Interviewer: The target is a nitrogen fixation protein from Hyphomicrobiales.

Target sequence: MPTKERAGGEDLSCPSSQPASAGARVIGLVEHENGEPRVAYLNGELPVTPELLAQAAPLEATTVFRFGAACETSSCVHFGNGNCQLAKRILTGLEEVVDSLPPCVLRKSCRWYAQEGAAMCRRCPQIVTTSSGKDETIKAVADG

Starting nanobody, numbered sequentially: EVQLVESGGGLVQAGGSLRLSCVASGITSPLLFNAWYRQPPGNERDWVATIRDDHTGYADSVKGRFTVSRDNAKNTLYLQMNSLEPEDTATYYCWDLRRQIWGQGTLVTVSS

Here is the predicted structure of the unmutated complex.
């Protein structure tokens, strides 16, 4: 079990957010090599602006960027029993895709890390956020 | 230390061409998402062109005249600027999104 992070529980962030979410920030780039998506994390957070999102066109922004924003907790379809259930499904259903922790600026406040620890971070790069918001991301690398 | 260094700026007559280069040094992973911006004298920095994977995008004011490209073996970005107009006069900056760094800029002056 990971040690508890010192961030406040209600101040935790979702590492797989939509660009429209309040306070959303770019935390990574989705690269594609040999058809497999992998998130390359930024050295710092970048605010979401219309000009930045326009640079993703014609692709959907979530296929180009990874966003972080406040965890919506009870307002999120994946949140239940005090935990993100998407994170639990990722941990049990997907293989790790990196050998070491990615350099991620969101980690200290990340719901997924606080809940599931480093093993979650080694799976996180394969996740691509869906634009629907209902069925986040599980499909991103399941076929690999 | 990661650095971006632009070169190729200078004085050119309207209708002419220039090729700008931006060399990234100190990086340990490939260039992924890079852009050219420009700052005309007395104005804000404006987006010019972006390259990510094999996809490129351009501001309307330069579309058809400017081409952004990348050579990952040399960690170098290029901006080919054709049919230059006096309105293209600006300091041109290279940007790396992943590393959150800018180059120091190269001045392009287009005379009529």
């Amino acid at each position: 079990m990971p040690t508890k992070e010192r961030a406040g529980g209600e101040d935790l962030s979702c590492p797989s957010s939509q660009p429209a979410s309040a306070g959303a920030r770019v935390i990574g780039l989705v690269e594609h090599e040999n058809g497999e998506p992998r998130v390359a994390y930024l050295n710092g957070e970048l605010p979401v602006t219309p000009e930045l999102l326009a640079q993703a066109a014609p692709l959907e922004a979530t296929t180009v960027f990874r966003f972080g924003a406040a965890c919506e907790t009870s307002s999120c379809v994946h949140f239940g029993n005090g935990n993100c259930q998407l994170a639990k499904r990722i941990l049990t259903g997907l293989e790790e895709v990196v050998d070491s922790l990615p350099p991620c600026v969101l980690r200290k406040s990340c719901r997924w890390y606080a809940q599931e620890g480093a093993a979650m971070c080694r799976r996180c790069p394969q996740i691509v956020t869906t634009s629907s918001g209902k069925d986040e991301t599980i499909k991103a690398v399941a076929d690999g | 230390e990661v650095q971006l260094v632009e070169s190729g700026g200078g004085l050119v007559q309207a209708g002419g061409s220039l090729r700008l280069s931006c060399v990234a040094s100190g990086i340990t992973s490939p260039l992924l998402f890079n852009a050219w911006y420009r700052q005309p004298p007395g104005n804000e920095r404006d987006w010019v062109a972006t390259i990510r994977d094999d996809h490129t995008g351009y501001a309307d004011s330069v579309k058809g005249r400017f081409t952004v490209s990348r050579d990952n073996a040399k960690n170098t970005l290029y901006l080919q600027m054709n049919s230059l107009e006096p309105e293209d006069t600006a300091t041109y900056y290279c940007w790396d999104l992943r590393r959150q760094i800018w180059g120091q800029g190269t001045l392009v002056t287009v005379s009529s």

Designer: All structures and binding changes here are computed predictions, not measurements.

Interviewer: What does R98K in the binder's CDR3 do?

Designer: It is predicted to stabilize the complex and becomes the baseline. Lysine keeps arginine's contact with target A40 and the backbone-to-backbone hydrogen bond with N43, but loses L42 and a bond to the Y41 backbone. These contacts don't explain the gain.

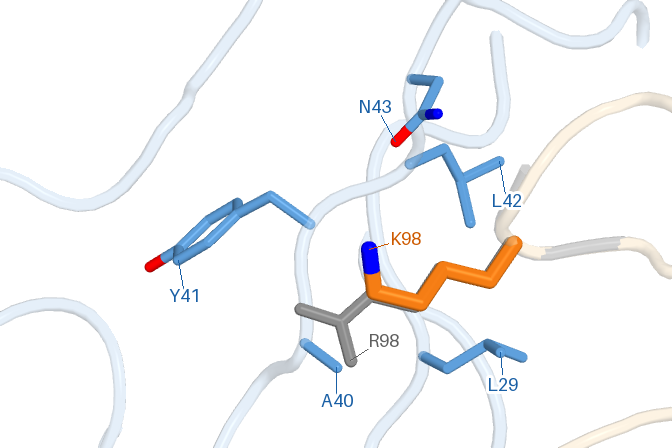
R98K beside target A40, Y41, L42 and N43, with the old side chain gray, the new one orange and target residues blue. Each close-up shows one of several predicted models, with close polar atoms joined by dashes; the description keeps to bonds found in a majority of the models.

Interviewer: And R52Y, in CDR2?

Designer: Predicted affinity increases, so it joins the baseline. Arginine hydrogen-bonds to the backbone of target Q55, A56 and A57. Tyrosine bonds to the V30 and T63 backbone instead and rests against L59 and V64, while binder H55 picks up a bond to Q55's backbone. An aromatic ring with a polar tip probably suits this mix of hydrophobic side chains and exposed backbone.

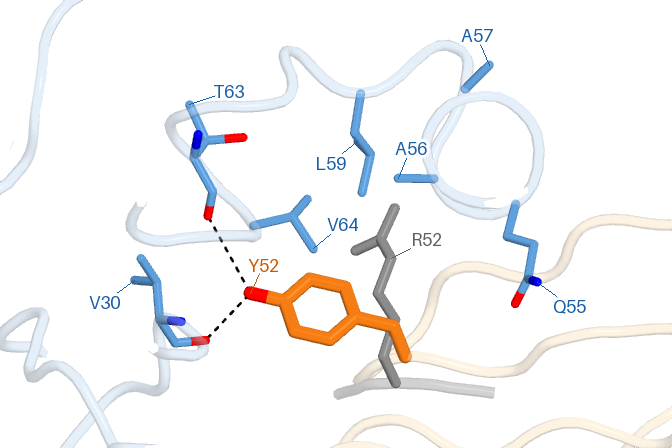
R52Y with target V30, Q55, A56, A57, L59, T63 and V64.

Interviewer: What about L32I+A35T+L97P?

Designer: Together they are expected to reduce affinity sharply, and the binder sits differently. In CDR1, position 32 leaves target L29 and E31, while T35 meets L29. In CDR3, leucine 97 lies against target L29, L42 and L46, whereas proline only grazes V64. Losing that hydrophobic contact may matter, but no mutation is isolated.

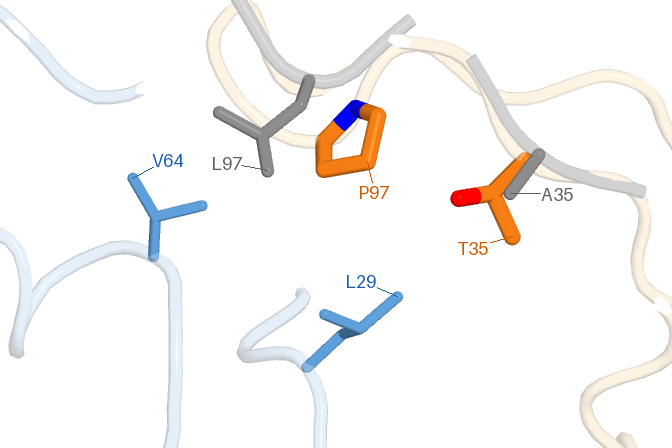
L97P and A35T near target L29 and V64, with the old binder laid onto the new pose.

Interviewer: What happens with L97Q alone?

Designer: It is predicted to destabilize the complex severely, and no reliable binding arrangement emerges. The likely reason is that a polar amide is a poor replacement for leucine among three target leucines.

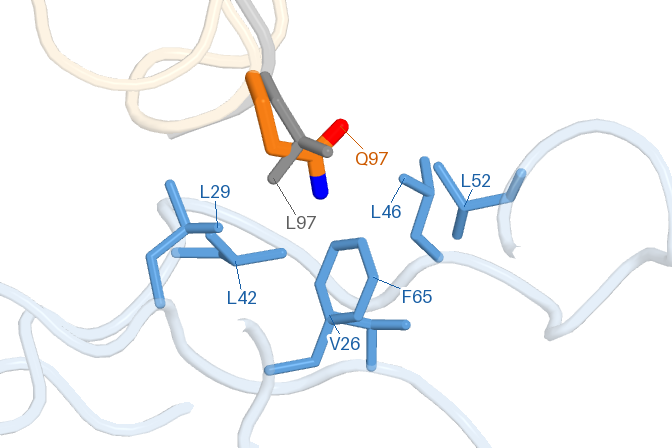
L97Q laid onto the earlier design's pose, with target L29, L42, L46 and nearby residues.

Interviewer: How does T50N+H55V+L97F fare?

Designer: Predicted affinity decreases steeply. In CDR2, N50 bonds to the backbone of target Q55, and V55 touches P58 and L59 without histidine's hydrogen bonds. F97 reaches target L46 and L52 but leaves L29 and L42. Binder K98 gains a salt bridge to E31, yet framework Y37 loses its bond to E51. The blame can't be apportioned, and the baseline stays.

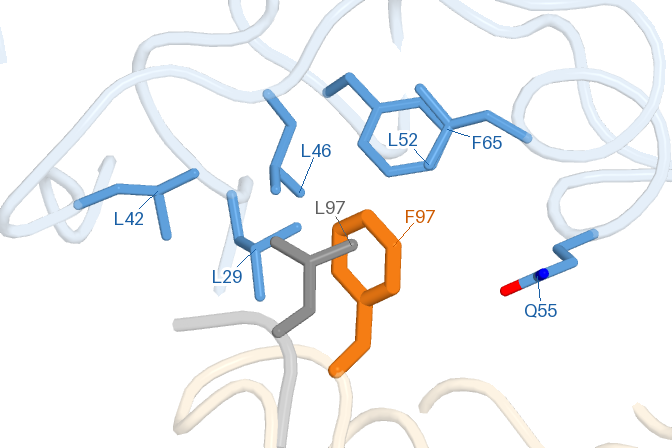
L97F among target L29, L42, L46, L52, Q55 and F65.

Interviewer: And Q100K, in CDR3?

Designer: Predicted affinity is essentially unchanged, so it isn't kept. Glutamine only skims the target's loop from L42 to L46. Lysine lies against G44 and L46 and bonds to the E45 backbone, but the closer contact brings no evident benefit.

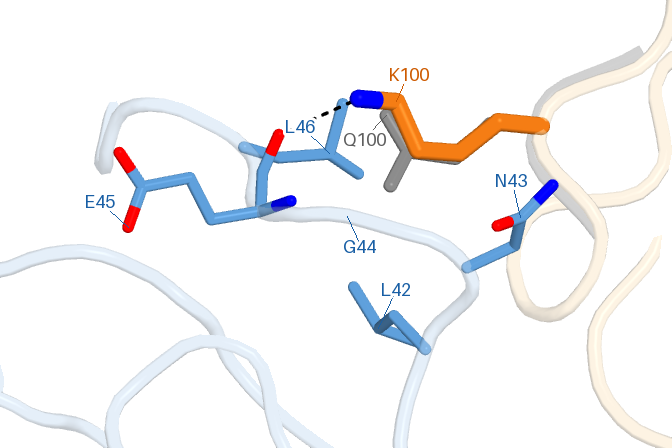
Q100K beside target L42 through L46.

Interviewer: What does H55I do?

Designer: It is expected to reduce affinity. Histidine bonds to the backbone of target Q55 and A56 and touches A56 and L59. Isoleucine retains only L59. Its side chain cannot hydrogen-bond, which probably costs more than binder Y52 and L97 gain through new contacts.

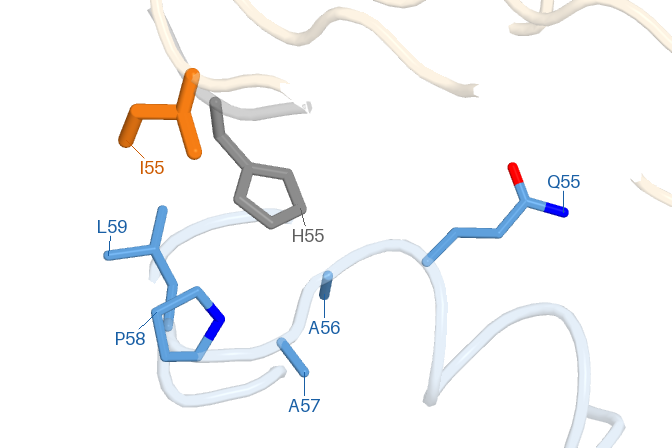
H55I beside target Q55 through L59.

Interviewer: What about F33Y, in CDR1?

Designer: It is predicted to leave stability about the same, and the baseline keeps phenylalanine. Both rings contact target L29, V64 and F65. Tyrosine adds a hydrogen bond to Q55, which may merely repay the cost of taking its hydroxyl out of water.

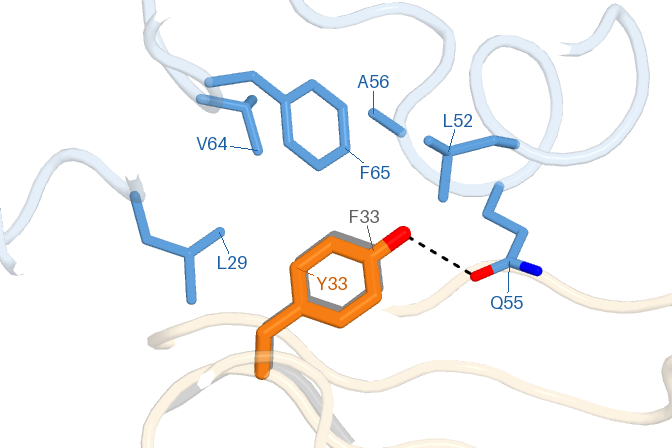
F33Y with target L29, Q55, V64 and F65.

Interviewer: And L32I+L97M+Q100I?

Designer: This step is expected to enhance affinity, and all three mutations enter the baseline. I32 keeps target L29 and E31. M97 retains leucine's three partners and adds V26, L52 and F65, while I100 settles against G44 and L46. Binder K98 also gains bonds to Y41 and N43, though a few contacts elsewhere disappear. Fuller hydrophobic coverage is a plausible explanation, but the credit belongs to the set.

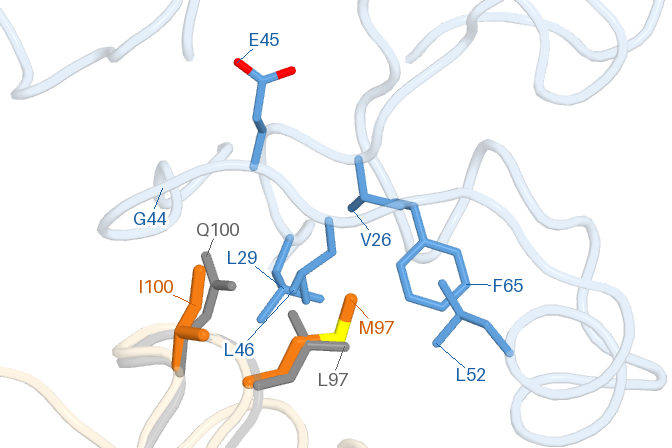
L97M and Q100I with target V26, L29, G44, L46, L52 and F65.

Interviewer: What does T50A change?

Designer: Predicted affinity holds steady, and threonine stays. Alanine still touches target Q55 but cannot make threonine's hydrogen bond to it, so that bond appears dispensable.

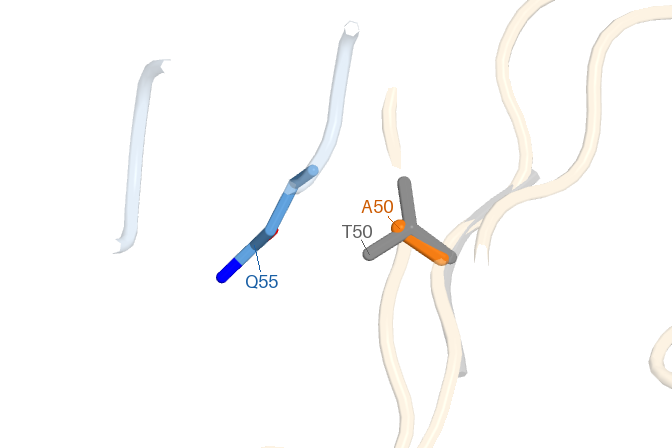
T50A beside target Q55.

Interviewer: And I100K?

Designer: It is expected to have little effect on affinity and isn't adopted. Lysine preserves the contacts with target G44 and L46 and bonds to the E45 backbone, while binder K98 loses two bonds. Lysine's long carbon stem may stand in for isoleucine.

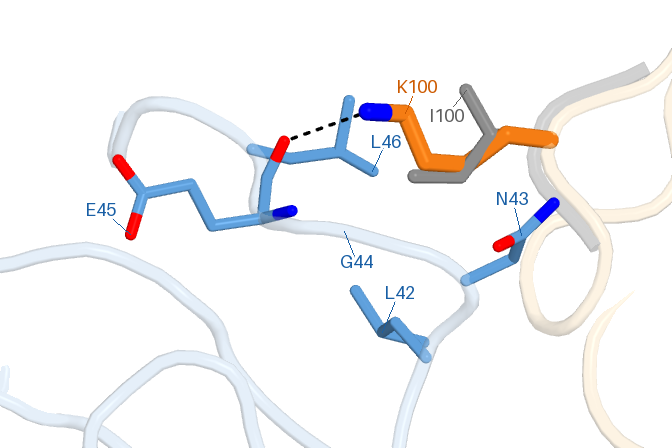
I100K beside target G44, E45 and L46.

Interviewer: What about R99K, also in CDR3?

Designer: The complex is predicted to be about as stable, so the baseline stands. Arginine rests against target N43, while lysine keeps the charge but hardly reaches it. That contact seems to contribute little.

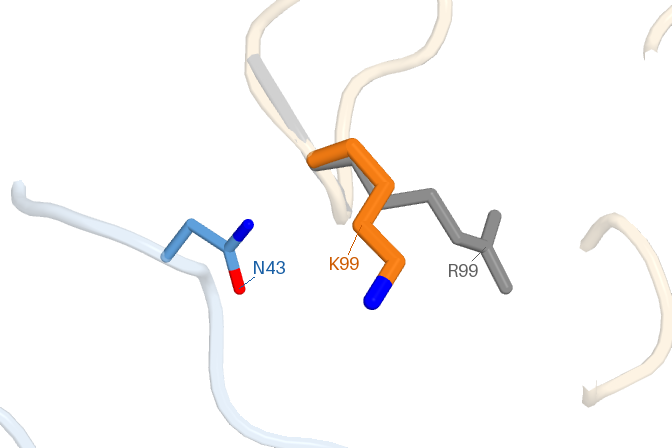
R99K beside target N43.

Interviewer: How does F33S+G57K+K98R fare?

Designer: The combination is predicted to destabilize the complex greatly. Serine 33 keeps target L29 but loses L52, V64 and F65. In CDR2, K57 meets Q55, while R98 gains A40 and gives up two of lysine's bonds. Binder Y37 and W47 both lose interactions with target E51. Uncovering the hydrophobic patch could be costly, though the mutations aren't separated.

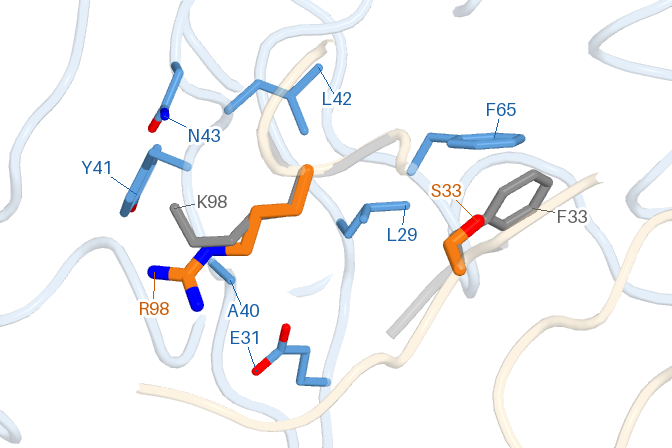
K98R and F33S with target L29, A40, Y41, N43 and F65.

Interviewer: And F33L on its own?

Designer: Predicted affinity hardly moves, and phenylalanine remains. Leucine holds on to target L29 and F65 while losing L52 and V64. Since leucine and tyrosine both serve, this position seems to need hydrophobic bulk more than a particular ring.

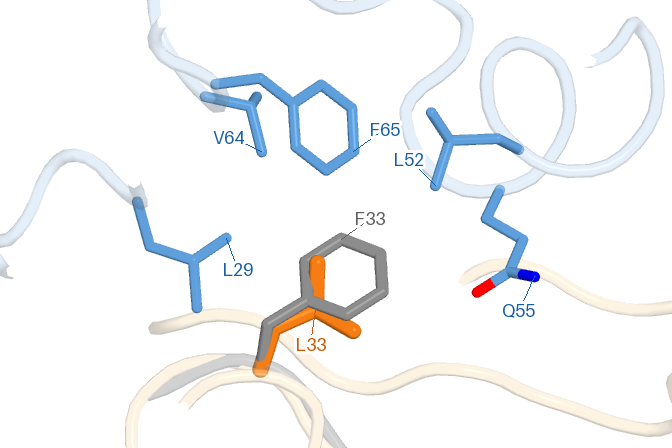
F33L with target L29, L52, V64 and F65.

Interviewer: What about T50V+D53E+G57S, all in CDR2?

Designer: They are expected to leave affinity much as it is, and none is carried forward. V50 touches target Q55 without threonine's bond, S57 bonds to Q55's backbone, and the longer E53 hydrogen-bonds to target H32. However, binder D46 comes near the like-charged target E51, so gains and losses may cancel.

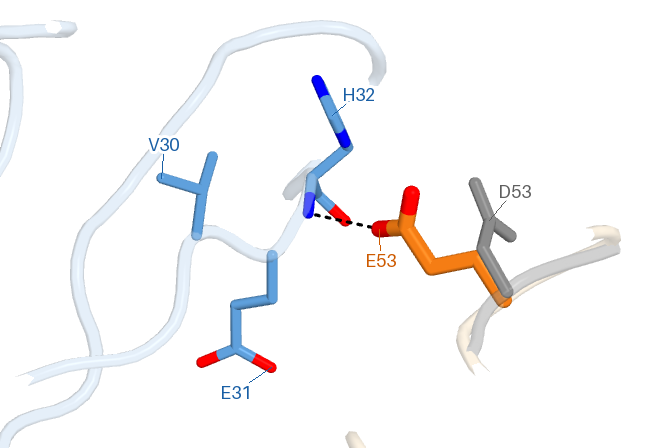
D53E beside target V30, E31 and H32.

Interviewer: And T50N+Y52W+K98F?

Designer: Predicted affinity decreases substantially. N50 bonds to the backbone of target Q55. W52 adds contact with H32 but loses the T63 bond. F98 lies along A40, Y41 and L42, keeping only the backbone-to-backbone bond with N43. Binder Y37 again loses its bond to E51. T50N has now appeared in two large declines, but never alone, so it is only a suspect.

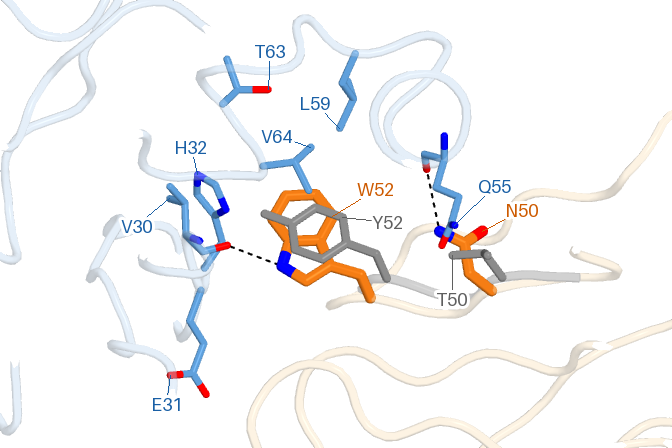
Y52W and T50N with target V30, H32, Q55, L59, T63 and V64.

Interviewer: What does M97L do?

Designer: It is predicted to make little difference to stability, and methionine stays. Leucine contacts only target L29 and L46, dropping V26, L42, L52 and F65. Methionine's wider reach therefore seems insufficient to explain the earlier gain from L32I+L97M+Q100I.

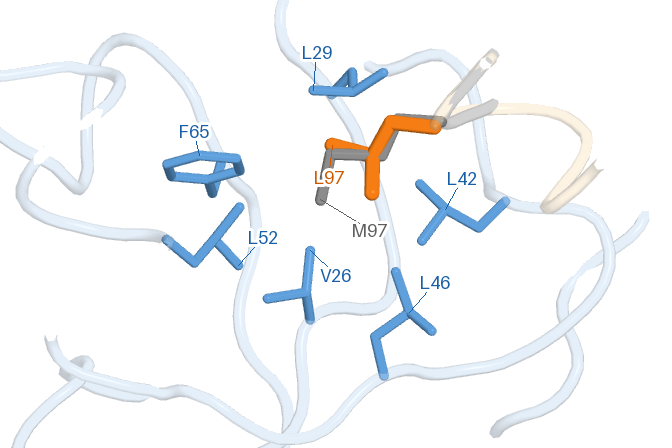
M97L among target V26, L29, L42, L46, L52 and F65.

Interviewer: Which design comes out best?

Designer: The one carrying L32I+R52Y+L97M+R98K+Q100I. Its predicted affinity is far higher than the starting nanobody's, and its interface is modelled with confidence.

Final sequence: EVQLVESGGGLVQAGGSLRLSCVASGITSPLIFNAWYRQPPGNERDWVATIYDDHTGYADSVKGRFTVSRDNAKNTLYLQMNSLEPEDTATYYCWDMKRIIWGQGTLVTVSS

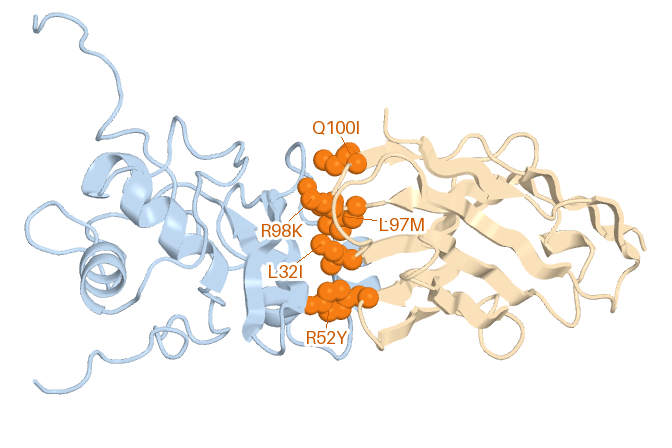
The whole final complex, with the target pale blue, the binder pale orange and side chains that differ from the start as orange spheres.

Interviewer: So what does this target want from a binder?

Designer: The predictions favor covering the target's hydrophobic patch around L29, L46 and F65, with methionine or leucine at binder position 97 and phenylalanine, tyrosine or leucine at 33. Around that patch, they favor side chains able to bond to the target's backbone: tyrosine at 52, histidine at 55, and lysine rather than arginine at 98. Framework Y37 and W47 meet the target's helix at E51 and Q55, and several large declines coincide with losing Y37's bond to E51.

Binder position 50 accepts threonine, alanine or valine, and 99 and 100 tolerate the substitutions tried. Extra hydrogen bonds alone don't guarantee a predicted gain. Avoid glutamine at 97 and isoleucine at 55, and be wary of proline or phenylalanine at 97, serine at 33 and asparagine at 50, though the evidence against these comes only from combined mutations.